User: The target is a DUF3293 domain-containing protein from Ferrovibrio: MRGYRATTYAVTLPAKNHIDCEMLGLRLDENSPQADTFLKTVKAQSITCLNAWNPQSRVLNVTRNMAAHQRLRRDLAGYTALPHLGVPDRSTWRPEPGFAVLDLETEKAMALAQRHGQFGIVRYERGGIAELILTRLALK

The starting binder is a nanobody, numbered sequentially along its chain: QLQLVESGGGLVQAGGSMRLSCAASGTIINYVFGWHRQAPGKQRELVAKIIARLTFYDDSVKGRFTISRDNTKNTVYLQMNSLKVEDTAVYYCAALNLENLLAEYWGQGTQVTVSS

The predicted pose of the binder on its target:
């Protein structure tokens, strides 16, 4: 719970040029003018950040985590999914990769998170704030 | 394949400043960069990390060190101010490919020695 609030949810935006990497960072309970501008530009209403890394907070080796990551990518076929990194304030070197998905329905997002053993998702609706939504795994 | 070469290390008096550079052999736009350090007898630790324009620091250096990048020069920097003897270490530049997080590259390191 506390770890989610001490994390930046980074989203890689499509590059406008070859020199600058455009990225926004979401923080729980904060608005994001950058996210609002991006969503308006691409005519989308929401961003949902989710991942498949270290299911149930059990540390797995990188090969197993990459396999889980690729399964999640396949489950998101048909959506626009941007690269996402969870970066804790007291971060280790290696961030946790995931996806920032445009207009993913909350019910489907929760089902995917639970299927992949994740305790929550971070959702940002245009004009709102970044919100944590906990799965049944987190509520026990 | 990305090659990383650190420079700018050396001897500096406590309270002084130093800037490290990490020159990359190719475009850096799609990489996470980090500066790590390893003092004698200690484990390597992350000092600072940069992802695009987002920066992150270990508490021991926050407010004293600044990581930055120049994508046109394919170079990442670590500005170190108010140096302490405890900052003495070999400093390593590392990069992770954002498109393939298994692709990780390390420089050879540059020595920083802070004398009292």
């Amino acid at each position: 719970m506390r770890g989610y609030r001490a994390t930046t949810y980074a989203v890689t935006l499509p590059a406008k040029n070859h020199i600058d990497c455009e990225m926004l960072g979401l923080r729980l309970d904060e608005n994001s003018p950058q996210a609002d501008t991006f969503l308006k530009t691409v005519k989308a209403q929401s961003i949902t950040c989710l991942n498949a890394w270290n299911p149930q907070s059990r540390v797995l080796n990188v090969t197993r985590n990459m396999a889980a990551h690729q399964r999640l990518r396949r489950d998101l076929a048909g959506y626009t999914a941007l690269p996402h990194l969870g970066v804790p304030d007291r971060s280790t070197w290696r961030p946790e990769p995931g996806f920032a998905v445009l207009d993913l329905e909350t019910e489907k997002a929760m089902a995917l998170a639970q299927r992949h053993g994740q305790f929550g998702i971070v959702r940002y609706e245009r004009g709102g704030i970044a919100e944590l939504i906990l799965t049944r795994l987190a509520l026990k | 394949q990305l090659q990383l070469v650190e420079s700018g290390g050396g001897l500096v008096q406590a309270g002084g400043s130093m800037r490290l550079s990490c020159a990359a052999s190719g475009t850096i736009i799609n990489y996470v960069f980090g500066w790590h350090r390893q003092a004698p007898g200690k484990q390597r630790e992350l000092v600072a990390k940069i992802i695009a324009r987002l920066t992150f620091y270990d508490d021991s250096v926050k407010g004293r060190f600044t990581i930055s990048r120049d994508n046109t020069k394919n170079t990442v920097y670590l500005q170190m101010n108010s140096l302490k003897v405890e900052d003495t270490a070999v400093y390593y530049c590392a990069a992770l490919n954002l498109e393939n997080l298994l692709a990780e590259y390390w420089g050879q390191g540059t020595q920083v020695t802070v004398s009292s």

Reply: All structures and effects here come from computational predictions of the interface, not from measurements.

User: What does F33V/I51L/L54F do to the binder?

Reply: It is predicted to be neutral, so the starting design remains the running best. In CDR2, L51 keeps the target's M23 and L85 but loses V87, while the larger F54 reaches beyond target M23 to L24 and G25. Position 33 still only grazes target W93. The gains and losses may offset each other.

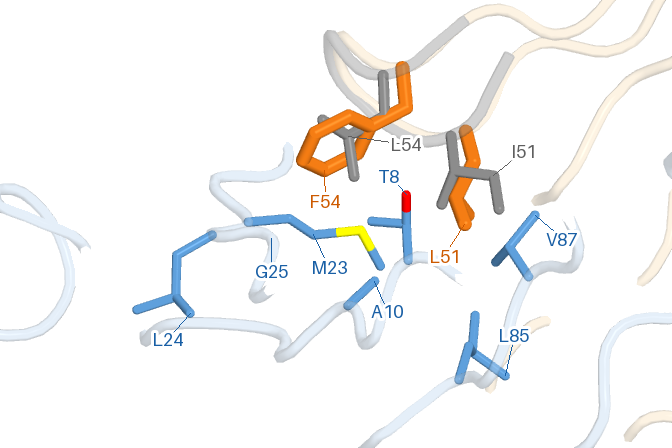
I51L and L54F near target M23, L24, G25, L85 and V87, with old side chains gray, new ones orange and target residues blue. The close-ups each come from a single predicted structure, whose polar contacts are dashed; the text counts only contacts that most of the models share.

User: And G34R/L101F/E104R?

Reply: This candidate is predicted to bind far worse, and has no reliable placement. The binder's E104 had a salt bridge with target R94 and a hydrogen bond to target W93. Reversing its charge plausibly creates repulsion, though the other replacements could contribute.

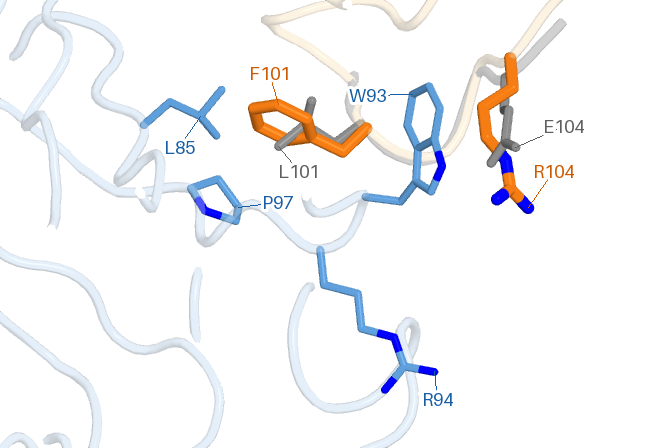
L101F and E104R beside target L85, W93, R94 and P97.

User: What about I29V/F33V/I51L?

Reply: Predicted binding is essentially unchanged, and nothing is kept. In CDR1, the shorter V29 retains target I19 and C21 but gives up H18 and D20, while L51 again loses target V87. Those contacts appear dispensable.

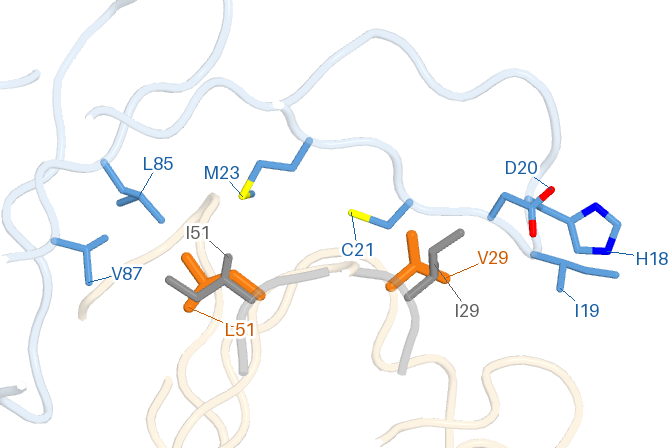
I29V and I51L with target H18 to C21, M23, L85 and V87.

User: How does V32T/G34L/A52W fare?

Reply: It is predicted to destabilize the complex greatly, leaving the pose uncertain. The binder's V32 rested on target W93, with G34 just brushing it, and A52 sat against target C21 and M23. Large side chains may not fit at 34 or 52.

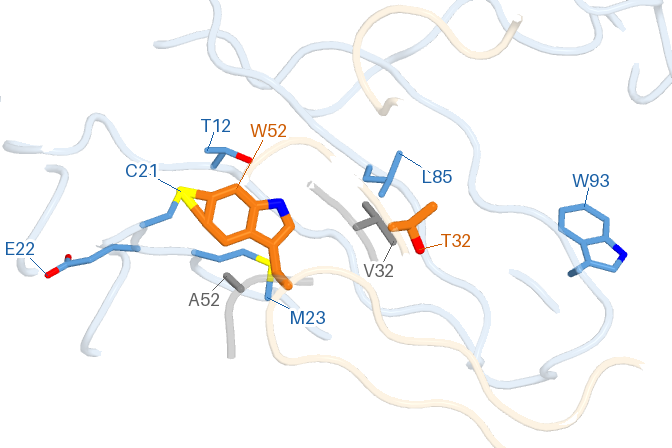
A52W and V32T near target C21, M23 and W93.

User: What happens with G34P/I51R/L101N?

Reply: The predicted effect is strongly deleterious, with no dependable structure. The binder's I51 lay on hydrophobic target M23, L85 and V87, and L101 on target P97. Polar replacements probably suit these surfaces poorly, and proline may distort the binder's backbone.

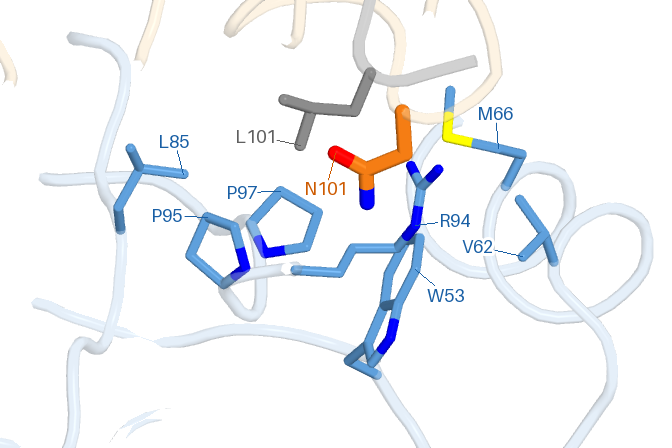
L101N laid onto the earlier pose, near target R94, P95 and P97.

User: And V32K/F56W?

Reply: This pair is predicted to bind worse, and its contacts cannot be assigned confidently. Lysine puts a charge where valine met target W93, while tryptophan may be too bulky for F56's place on target T8 and V87.

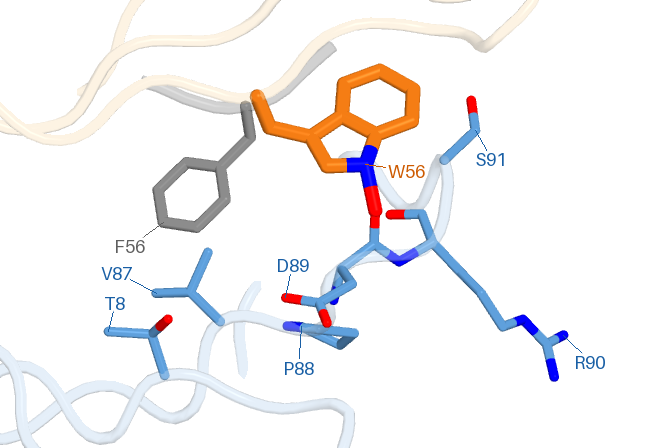
F56W with target T8 and V87 to S91.

User: What does I29E/A52V/L96D do?

Reply: It is predicted to be highly destabilizing, and no convincing pose emerges. The binder's I29 lined the target's H18 to C21 loop, and L96 lay against target W93 and R94. Burying acids in their place is probably costly, especially near target D20.

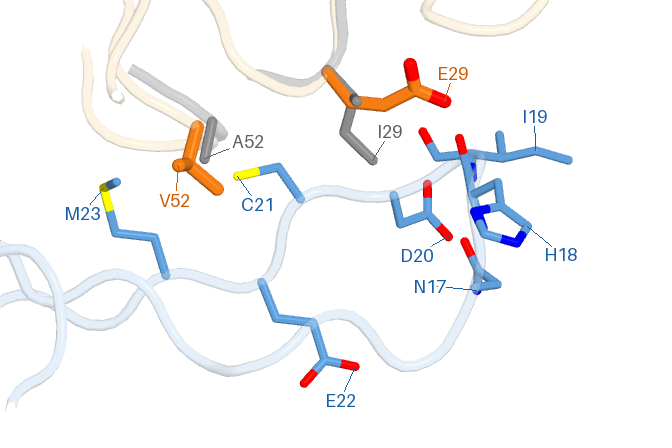
I29E and A52V laid onto the earlier pose, along target N17 to M23.

User: How about I29V/L101F?

Reply: This candidate is predicted to bind better and becomes the running best. In CDR3, F101 keeps the backbone hydrogen bond to target R94 and the contact with P97, and its ring adds target L85 and P95. V29 now meets only target I19, which the binder's T72 no longer touches. Broader hydrophobic packing by F101 is the likelier cause, although it is not isolated.

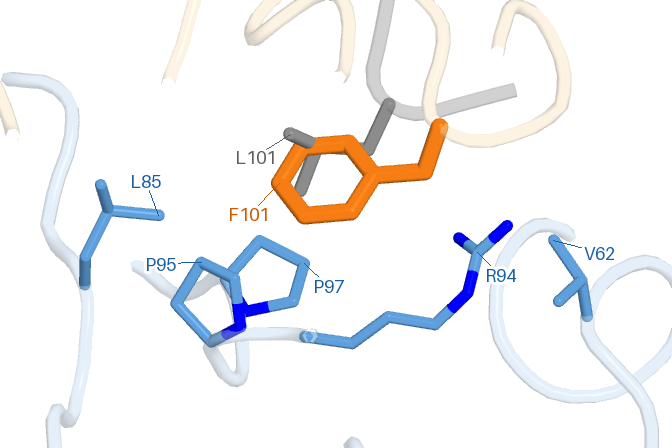
L101F among target L85, R94, P95 and P97.

User: What does I51L/L96I/L98I do on that background?

Reply: The prediction is neutral, so these are not adopted. I96 stays on target W93 and R94, and I98 on target L85. L51 loses target V87 and P95, while the binder's Y57 and D58 gain backbone hydrogen bonds to target S91. These sites seem to accept either branching pattern.

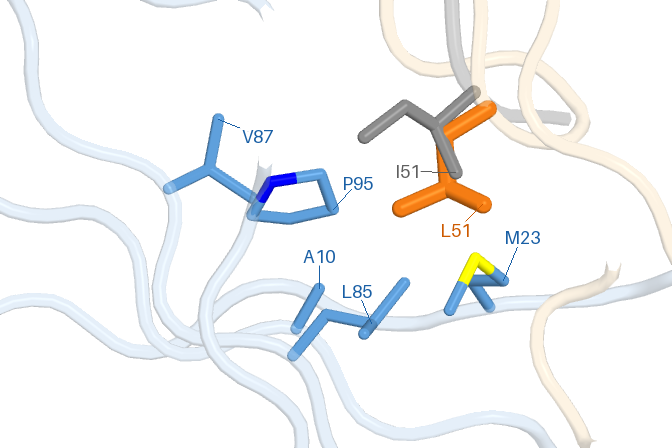
I51L beside target M23, L85, V87 and P95.

User: And F33Y/G34M/F56Y?

Reply: These replacements are predicted to destabilize the complex. The binder shifts to a different pose, where positions 33 and 34 lose their faint contact with target W93, and Y56 meets target D89 instead of T8 and V87. Added bulk near W93 may drive the shift.

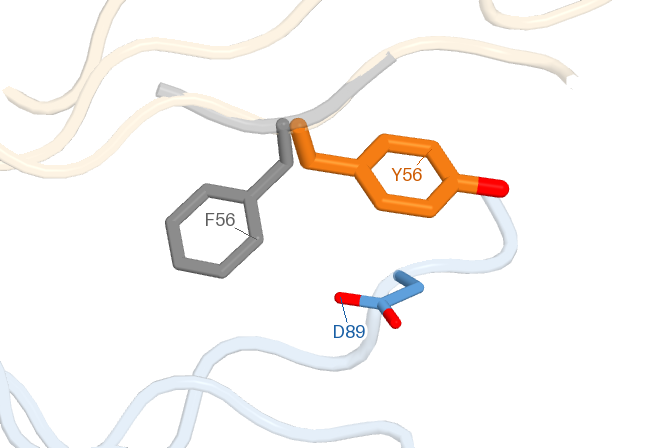
F56Y near target D89, with the old binder laid onto the new pose.

User: What about L98W/F101L/E104W?

Reply: Much worse binding is predicted, without a trustworthy pose. The candidate removes both the F101 ring and the acid that paired with target R94, and tryptophan at 98 may crowd target L85.

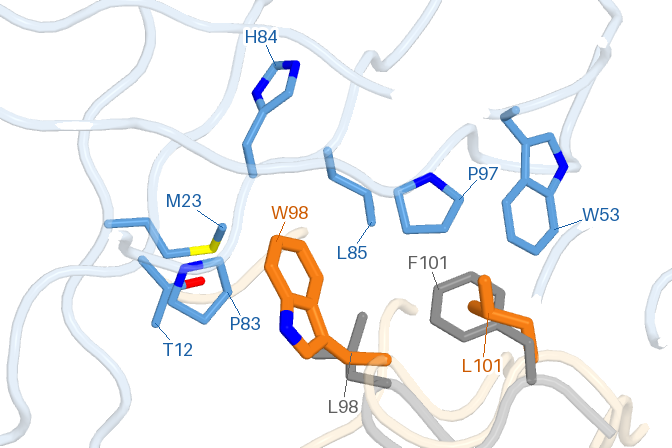
F101L and L98W near target M23, L85 and P97.

User: How does V32L/I51L/N100D fare?

Reply: It is predicted to stabilize the complex, and all three replacements join the running best. The longer L32 keeps target W93 and reaches P95, while L51 gives up target V87 and P95. D100 skims target V62 and M66, where asparagine had no stable contact. The binder's K49 also gains a hydrogen bond to the target's P88 backbone, and L46 loses target T92. Since I51L appeared in neutral candidates, L32 or D100 more likely explains the gain.

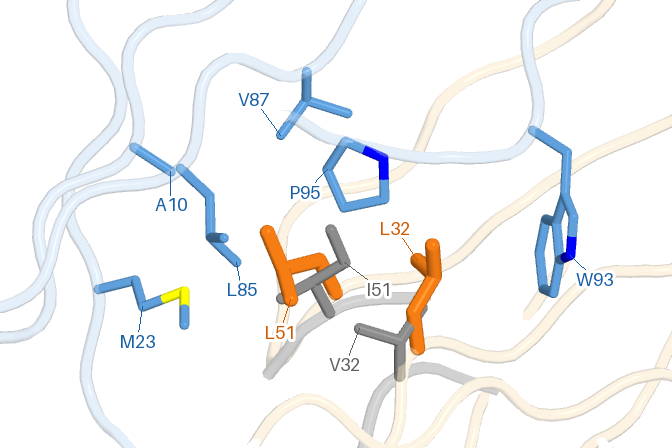
I51L and V32L with target M23, L85, V87, W93 and P95.

User: What happens with N30R/F33V/A52S?

Reply: This set is predicted to be beneficial and is carried forward. S52 stays against target M23 and adds a hydrogen bond to the target's C21 backbone, which alanine's side chain cannot make. R30 only brushes target C21, as V33 does target W93. The binder's K49 trades the backbone of target P88 for that of W93, and L46 regains target T92. The serine bond is a plausible cause, but the replacements are not separated.

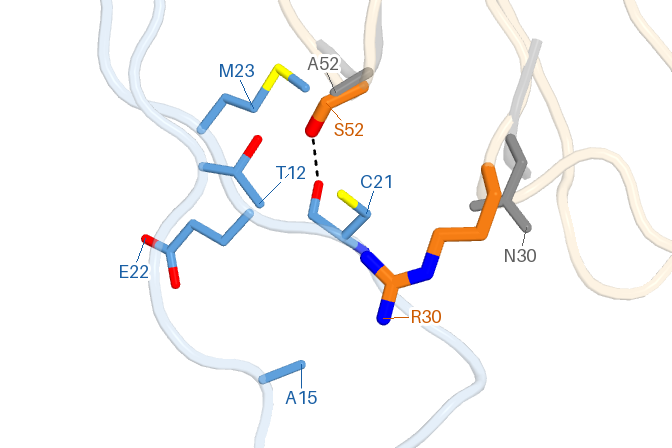
A52S and N30R beside target C21, E22 and M23.

User: And L32M/L98I?

Reply: Predicted stability hardly moves, and the running best stands. M32 covers target W93 and P95 as leucine did, and I98 still meets target L85, so similar hydrophobic side chains seem interchangeable here.

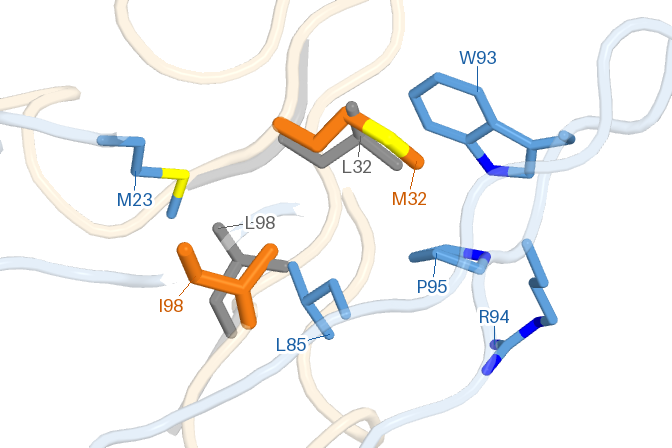
L32M and L98I near target L85, W93 and P95.

User: What about L32M/L102A?

Reply: This is also predicted to be neutral and is not kept. M32 preserves leucine's contacts, but A102 largely withdraws from target V62, and F101 loses target P95. Close packing on V62 appears optional.

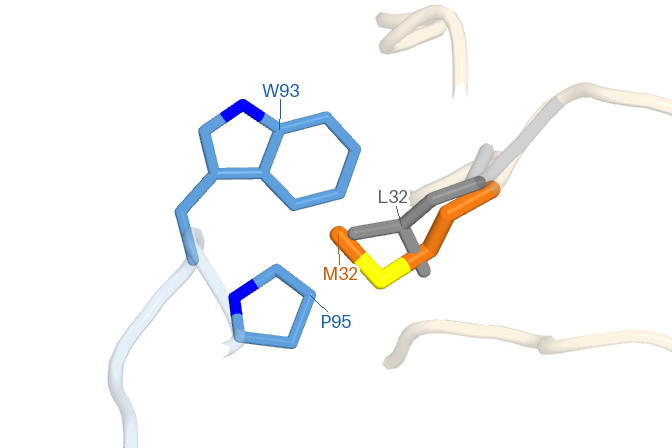
L32M with target W93 and P95.

User: And L32V/L102S?

Reply: That pair is predicted to be deleterious. V32 keeps target W93 but falls short of P95, and S102 scarcely reaches target V62. As alanine was tolerated at 102, the shorter reach at 32 is a likely cause, though serine's polarity may also matter.

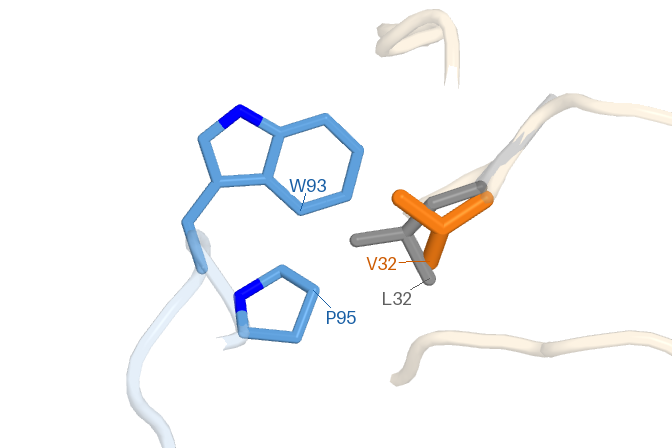
L32V with target W93 and P95.

User: How does R30Y/V33Y/L98M fare?

Reply: It is predicted to bind far worse. The replaced residues' own contacts explain little: Y30 grazes target H18 instead of C21, Y33 still grazes target W93, and M98 stays on target L85. However, the binder's K49 loses its packing and hydrogen bond with target W93, and F101 loses target P95, suggesting an indirect disturbance.

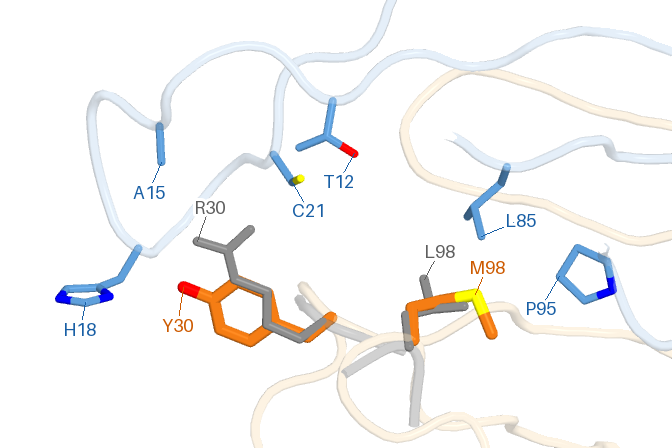
L98M and R30Y near target H18, C21, L85 and P95.

User: What does G34W/F101S do?

Reply: Severe destabilization is predicted, with no credible placement. Serine removes the ring that covered target L85, P95 and P97, and tryptophan at 34 may fill space that target W93 needs.

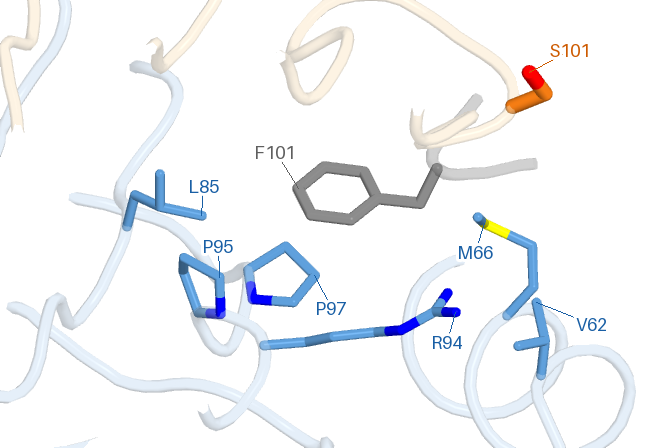
F101S among target L85, R94, P95 and P97.

User: Which design is best overall?

Reply: It carries I29V/N30R/V32L/F33V/I51L/A52S/N100D/L101F and is predicted to bind far better than the start, with moderate confidence in its interface: QLQLVESGGGLVQAGGSMRLSCAASGTIVRYLVGWHRQAPGKQRELVAKILSRLTFYDDSVKGRFTISRDNTKNTVYLQMNSLKVEDTAVYYCAALNLEDFLAEYWGQGTQVTVSS

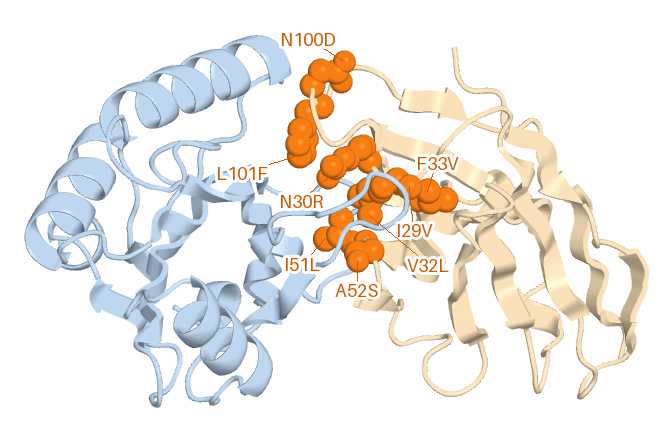
The final complex, with the target pale blue, the binder pale orange and side chains that differ from the start as orange spheres.

User: What does this target want from a binder?

Reply: The predictions favor enclosing target W93 with the binder's L32, H36, L46, K49, A94 and L96. Position 32 does best with leucine or methionine, which also reach target P95. On the hydrophobic surface around target M23, L85, V87 and P97, they favor leucine or isoleucine at binder positions 51 and 98, and phenylalanine at 56 and 101.

The favored polar contacts are the binder's E104 paired with target R94, and hydrogen bonds from its K49, S52 and N71 to the target's backbone. Binder positions 29 and 102 tolerate smaller nonpolar residues.

Because replacements came in groups, what to avoid is an inference. Every candidate that replaced the binder's G34 or E104, put tyrosine at 33, or introduced charge at 29, 32, 51 or 96 is predicted to bind worse. The predictions favor leaving room for target W93, giving target R94 an acidic partner, and keeping the packing positions hydrophobic.